Nanobody substitutions at the surface of an archaeal WYL domain-containing protein

The target was a WYL domain-containing protein from Candidatus Nitrososphaera evergladensis, possibly a single domain of it. The site comprised a helical face near the N-terminus and neighbouring loops. All structures and binding outcomes here were computed, and none rests on a measurement.

Target sequence: MAYVYHSIDEIIRAAIVSKNIIEFSYHNHDRIAEPHVYGIHNGRKQLLVYQIGGQSSSGNIPGWRRVNVDEMTSARITTQTFAGPRHYPSGQHGSFDEILAVVTYRDEIAE

Starting nanobody: QVQLQESGGGLVQPGGSLRLSCAASGTTFSLLLMGWYRQAPGKERELVASILLPGLPKYAESVEGRFTISRDNVKNTLYLQMNSLKPEDTAMYYCRDMVTESWGQGTQVTVSS

Predicted structure:
Amino acid sequence: MAYVYHSIDEIIRAAIVSKNIIEFSYHNHDRIAEPHVYGIHNGRKQLLVYQIGGQSSSGNIPGWRRVNVDEMTSARITTQTFAGPRHYPSGQHGSFDEILAVVTYRDEIAE
Amino acid sequence: QVQLQESGGGLVQPGGSLRLSCAASGTTFSLLLMGWYRQAPGKERELVASILLPGLPKYAESVEGRFTISRDNVKNTLYLQMNSLKPEDTAMYYCRDMVTESWGQGTQVTVSS
């Protein structure tokens, strides 16, 4: 059997579509988070997550984090799910030049 | 770009079974998240079942307990085992790579009372 490697792009897109919690390392902290918005800002791929566990040096947990995708390591999709977009507390959802994927209350239907 | 081809549809009596297959090919193919969708006449296409590697299936409430999604990673093939079929299951069934957003052409399932 050929071994299939999954890129960080594939992992993020799948987790957003399936609404699964992800784990990853970022800036020397292990993170457990809901992936909400994946996009491009100023030529960089970024992910808006709601961090529900692990560690952070930059704020409270749980809380919103905007991470540069090229600095994420050891990303994996867990078996835990989340309900979808959060109304409260709201995150910083609007600052992307291009949206690549965004969590919804239902699975997306192509055209 | 991945290419998807469904097969196994047909005409079946209520209470019967069918097994749909979706063969995947192409220069790249993500097996990370795959799904079966269906579209009945006059309705929107809806997700019926999905499977996330290594084997985390999810089902629409209307088919849970009756349908089973599975995959064969050696053959790059996705399956939908449909048991206890009802007239309401009549639809065109589509395979989708939910990461690349690629669709198959569909296979018709008709459950006639």

Residues are numbered sequentially along each chain, not by an antibody scheme. Initially, the nanobody's CDR1 and CDR3 lay against the target helix spanning E10 to S18, CDR2 reached target N20, I77 and T79, and the framework met the target's C-terminal tail. Each substitution was made in the incumbent, the best nanobody so far, and was carried forward only where stated.

Trial 1. The first substitution was L to Y at position 32, where the CDR1 leucine packed against target H6, E10, I11 and A14. Judged against the incumbent, the variant's predicted hold was far looser. No reliable binding orientation emerged, so the explanation that tyrosine was too bulky remained tentative.

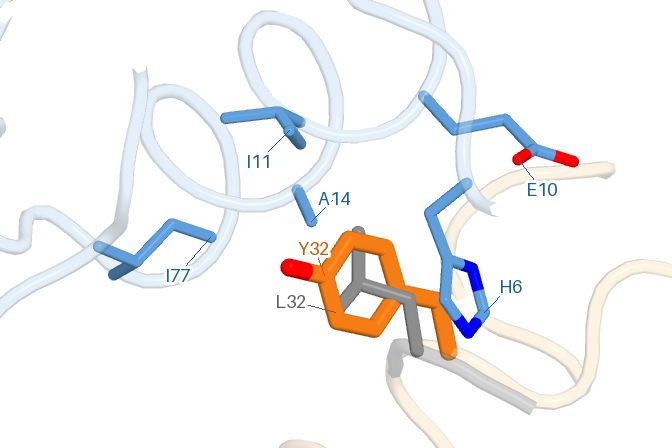
L to Y at position 32 near target H6, E10, I11, A14 and I77, with the old side chain gray, the new one orange and target residues blue. In every panel, a dashed line is a polar contact in that particular model; the discussion ignores those that don't recur across predictions.

Trial 2. In CDR2, L to F at position 53 replaced a side chain that only grazed target H6. The model suggested higher affinity, and this variant became the incumbent. Phenylalanine lay against both target V4 and H6, its broad ring probably covering surface that leucine left exposed.

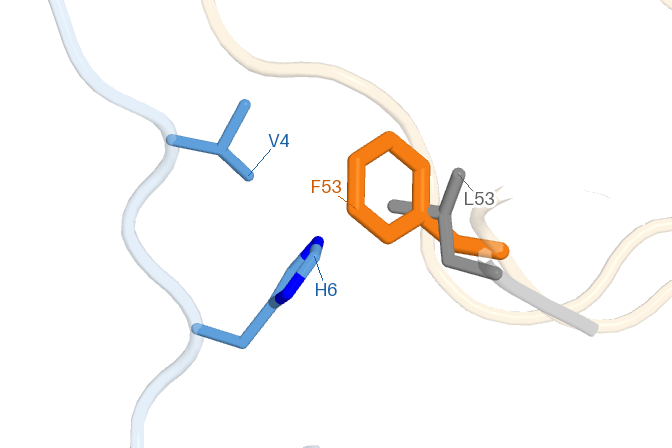
L to F at position 53, with target V4 and H6.

Trial 3. S to F at position 30 altered a CDR1 residue whose backbone hydrogen-bonded to target H6. The substitution greatly weakened the predicted association. That bond survived, but the nanobody shifted on the target, suggesting insufficient room for a ring.

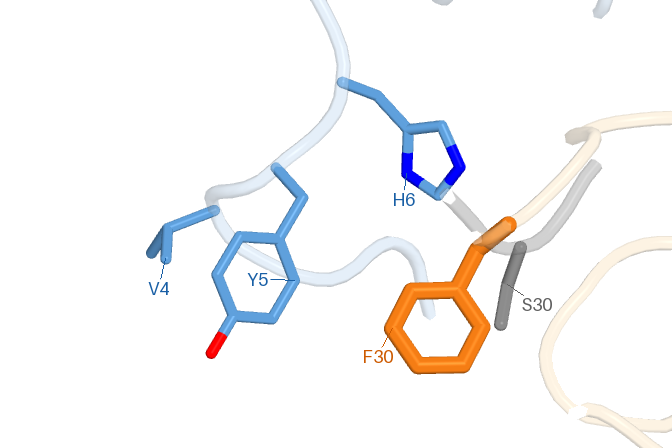
S to F at position 30, with target V4, Y5 and H6.

Trial 4. L to V at position 33 shortened a CDR1 side chain resting on target A14, V17 and S18. The variant's predicted hold was looser than the incumbent's. Valine kept those partners, but the nanobody moved, separating its L32 from target I11 and its V99 from target E10. Leucine's length may have set the spacing against the helix.

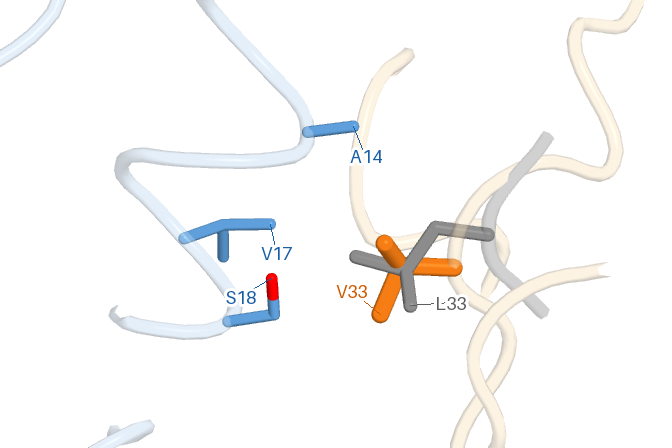
L to V at position 33, with target A14, V17 and S18.

Trial 5. L to K at position 56 put a charge where a CDR2 leucine packed on target T79. Modelled affinity fell sharply. Lysine found no stable partner, and the binder shifted, its L32 leaving target I11 and its F53 leaving target H6. The nonpolar contact with threonine had apparently helped to seat the nanobody.

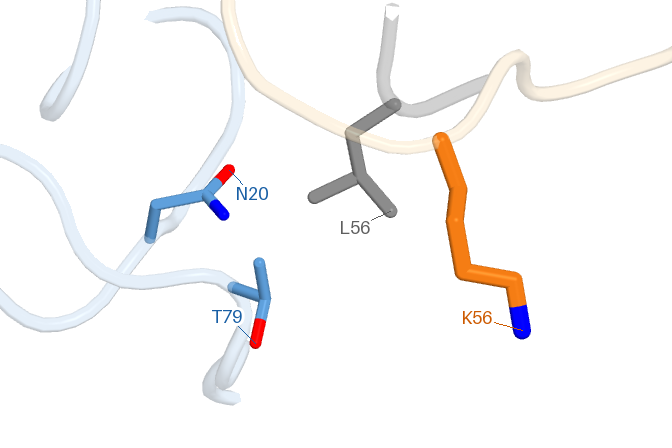
L to K at position 56, with target N20 and T79.

Trial 6. L to Y at position 32 was tried again, now alongside F53, with the leucine touching target I77 as well as H6, E10, I11 and A14. The predicted association was greatly weakened. Tyrosine kept all these partners except E10, so its ring or its hydroxyl probably fitted poorly among them.

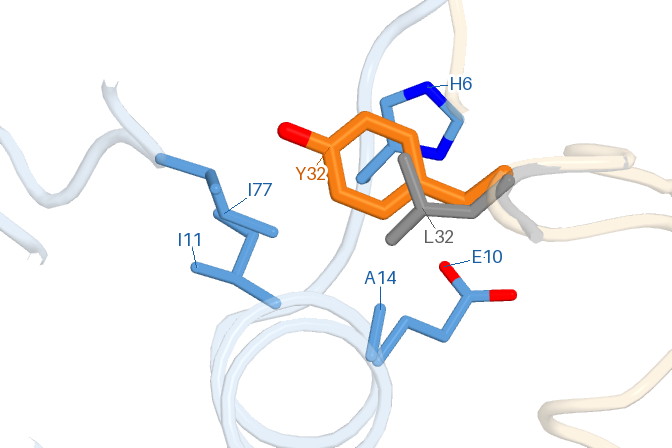
L to Y at position 32, with target H6, E10, I11, A14 and I77.

Trial 7. F to I at position 29 removed a CDR1 ring that lay against target Y5. The predicted hold was about as firm as before, and the incumbent stayed. Isoleucine made no lasting target contact, implying that the contact with Y5 contributed little in this design.

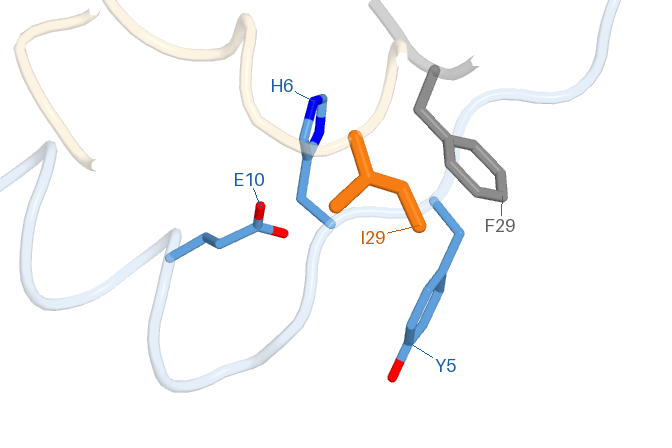
F to I at position 29, with target Y5, H6 and E10.

Trial 8. L to F at position 32 placed a ring without a hydroxyl where leucine met target H6, E10, I11, A14 and I77. The model suggested much lower affinity. The partners were unchanged and so did not explain the loss, but together with tyrosine the result pointed to aromatic bulk as the difficulty.

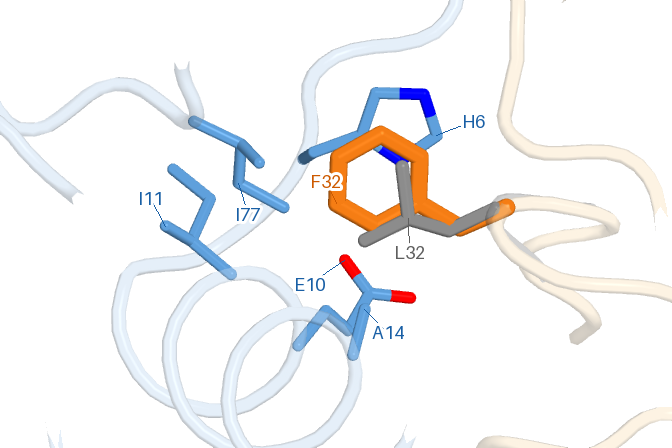
L to F at position 32, with target H6, E10, I11, A14 and I77.

Trial 9. L to N at position 56 exchanged the leucine on target T79 for a neutral amide. This greatly weakened the computed association. Asparagine scarcely reached T79, and the binder again shifted. With both a charged and a neutral polar residue disfavored, the position appeared to need hydrophobic character.

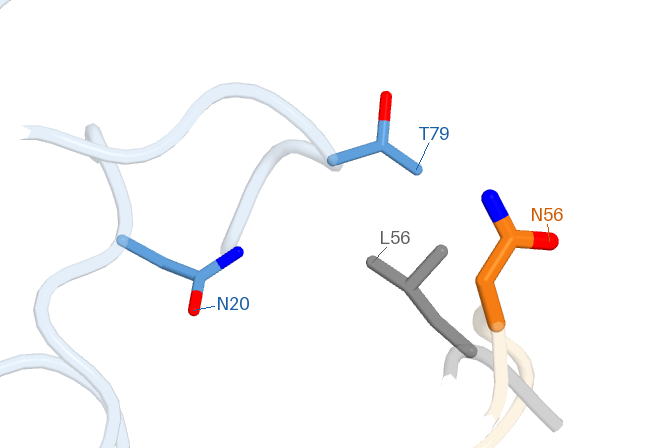
L to N at position 56, with target N20 and T79.

Trial 10. E to K at position 101 reversed the charge of a CDR3 residue with no persistent target contact. The variant's predicted hold was firmer, and it became the incumbent. Lysine formed a salt bridge with target E108, plausibly replacing repulsion from the acidic tail with attraction.

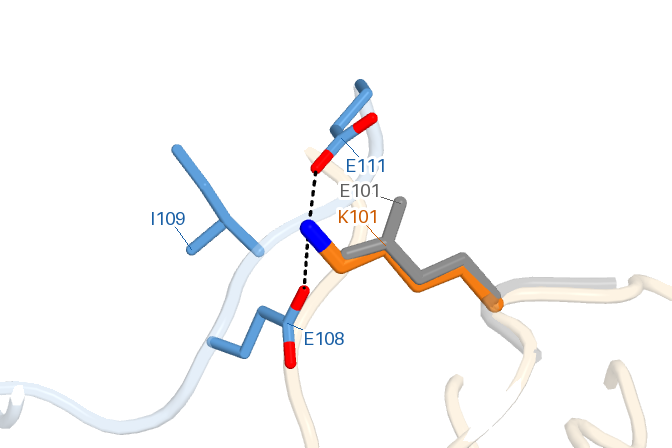
E to K at position 101, with target E108, I109 and E111.

Trial 11. P to G at position 54 changed a CDR2 residue that made no regular contact with the target. Modelled affinity dropped steeply. Glycine likewise made none. Binder S30 gained a hydrogen bond to target E10, but binder T28 and F29 lost their packing on target Y3, and T28 its backbone hydrogen bond. Proline's rigidity may have supported the neighbouring CDR1 indirectly.

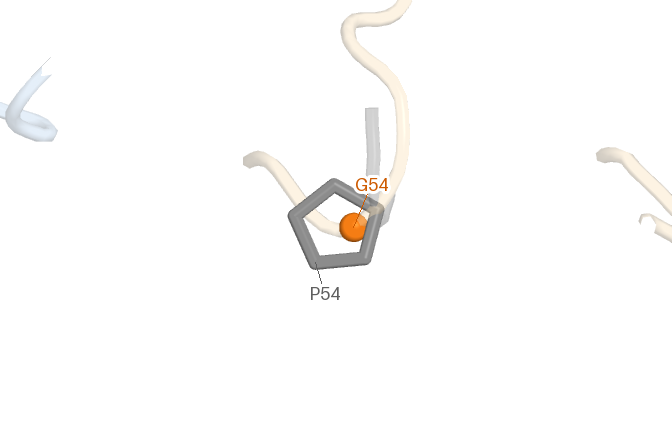
P to G at position 54, with no target residue close enough to be drawn.

Trial 12. L to I at position 32 substituted an isomer for the leucine among target H6, E10, I11, A14 and I77. This strengthened the predicted association and was carried forward. Isoleucine kept all but I77, while binder S30 gained a hydrogen bond to target H6 and binder V99 left target E10. Branching nearer the backbone probably let CDR1 settle more favorably without added bulk.

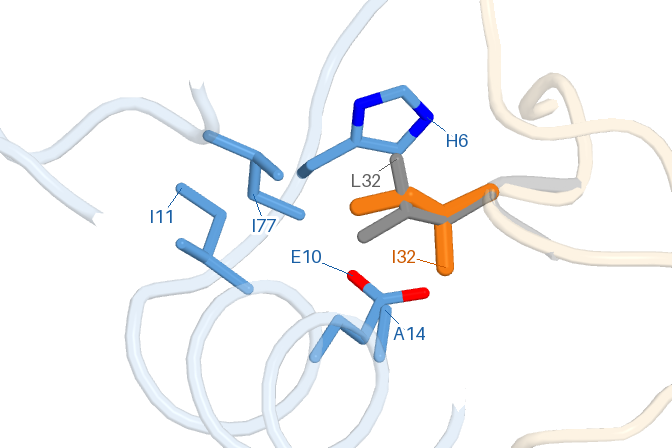
L to I at position 32, with target H6, E10, I11, A14 and I77.

Trial 13. F to L at position 53 restored the original residue in place of the ring on target V4 and H6. The predicted hold was far looser than the incumbent's. Leucine touched only H6. Binder T28 also lost its backbone bond to target Y3, and binder F29 left target Y3 and Y5, suggesting that the ring helped to hold the target's N-terminal segment against CDR1.

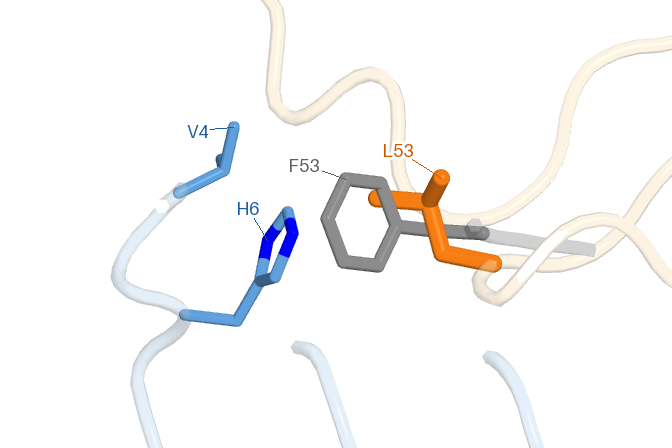
F to L at position 53, with target V4 and H6.

Trial 14. F to Y at position 29 added a hydroxyl to a ring now packed on target Y3 and Y5. The model suggested lower affinity. Tyrosine only brushed them, the backbone bonds from binder T28 and S30 to target Y3 disappeared, and S30 lost a hydrogen bond to target H6. Since isoleucine had been tolerated in an earlier design, the hydroxyl may have disturbed the backbone pairing, with lost ring contact mattering less.

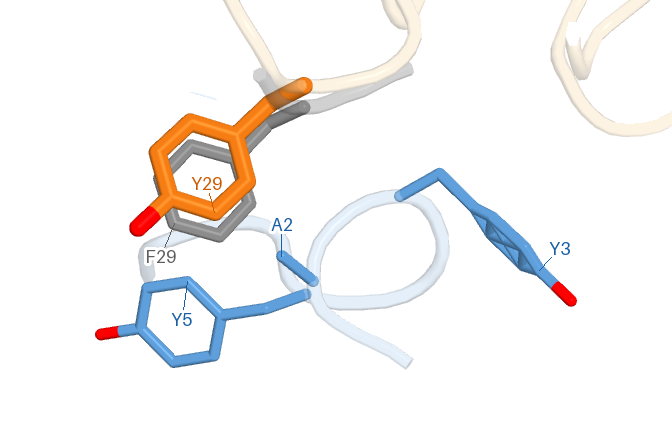
F to Y at position 29, with target A2, Y3 and Y5.

Trial 15. R to W at position 96 replaced a CDR3 arginine lying against target I109. The predicted association was greatly weakened. The complex could not be modelled with confidence, leaving open whether the rigid indole or the loss of positive charge was responsible.

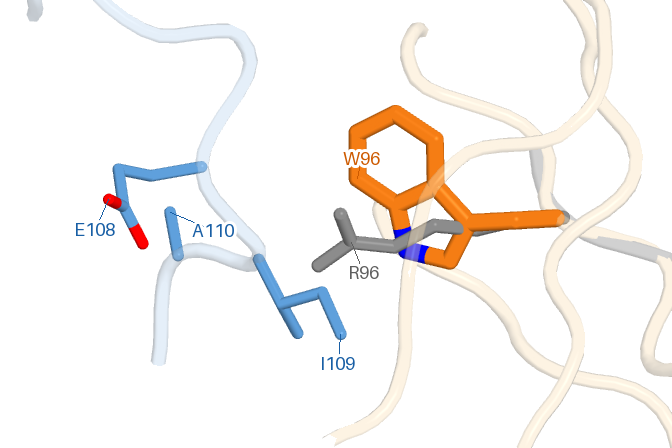
R to W at position 96, laid onto the incumbent's pose, with target E108, I109 and A110.

Trial 16. I to V at position 32 trimmed a carbon from the side chain contacting target H6, E10, I11 and A14. The variant's predicted hold was much looser. Valine no longer reached target I11, binder T28 lost its backbone bond to target Y3, and binder F29 left target Y3 and Y5. Branching alone seemed insufficient without isoleucine's length.

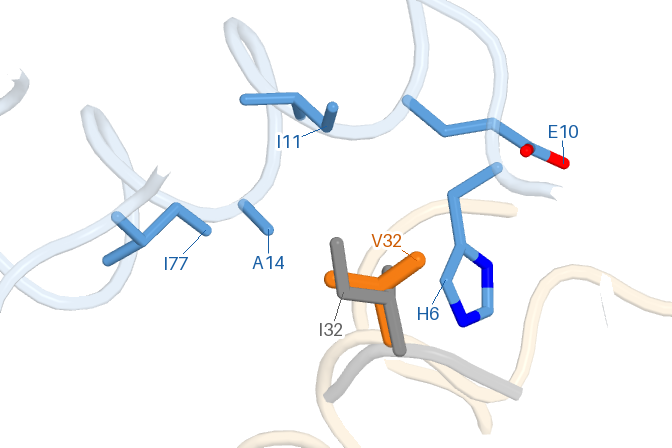
I to V at position 32, with target H6, E10, I11, A14 and I77.

Trial 17. L to N at position 31 made polar a CDR1 residue in only marginal contact with target H6. Modelled affinity was lower. Asparagine was equally peripheral, yet the same links from binder T28 and F29 to target Y3 and Y5 vanished. The leucine may have supported the shape of its own loop.

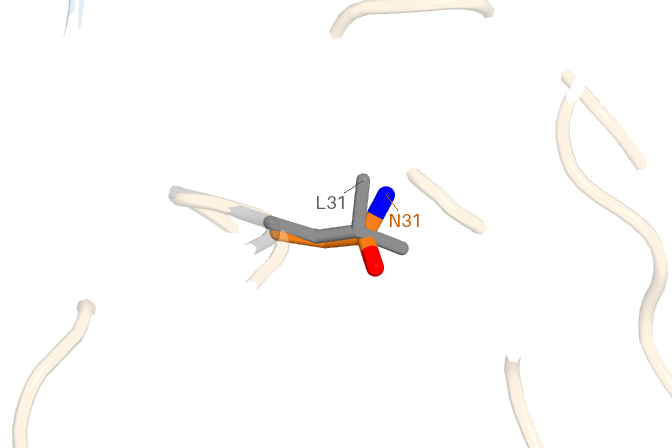
L to N at position 31, with no target residue close enough to be drawn.

The best design overall carried L to I at position 32, L to F at position 53 and E to K at position 101. It was predicted to bind far better than the starting nanobody, with a confidently modelled interface.

Final nanobody: QVQLQESGGGLVQPGGSLRLSCAASGTTFSLILMGWYRQAPGKERELVASILFPGLPKYAESVEGRFTISRDNVKNTLYLQMNSLKPEDTAMYYCRDMVTKSWGQGTQVTVSS

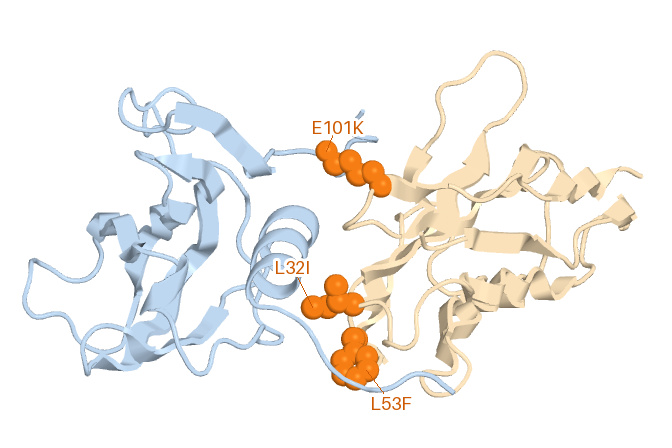
The final complex, with the target pale blue, the nanobody pale orange and the side chains that differ from the start as orange spheres.

Against the target helix, the predictions favored closely fitted aliphatic residues. Binder position 32 preferred isoleucine to leucine among target H6, E10, I11 and A14, with aromatic rings apparently too large and valine too small. Position 33 preferred leucine to valine on target A14, V17 and S18, and position 56 preferred leucine to polar residues on target T79.

Along the target's N-terminal segment, the predictions favored phenylalanine at binder position 53, covering target V4 and H6, and backbone pairing of binder T28 and S30 with target Y3. That pairing accompanied the best design and was partly lost in several weaker variants. It argued for keeping the nanobody's S30, L31 and P54, and phenylalanine over tyrosine at position 29.

Near the acidic tail, the predictions favored lysine over glutamate at binder position 101, although its salt bridge was not among the final model's contacts, and arginine over tryptophan at position 96. Binder K58, hydrogen-bonded to target S18 and N20, and M98 and V99 on the helix also formed part of the interface but went untested. The changes to avoid were rings at binder positions 30, 32 and 96, shortening at 32 and 33, polarity at 31 and 56, and glycine at 54.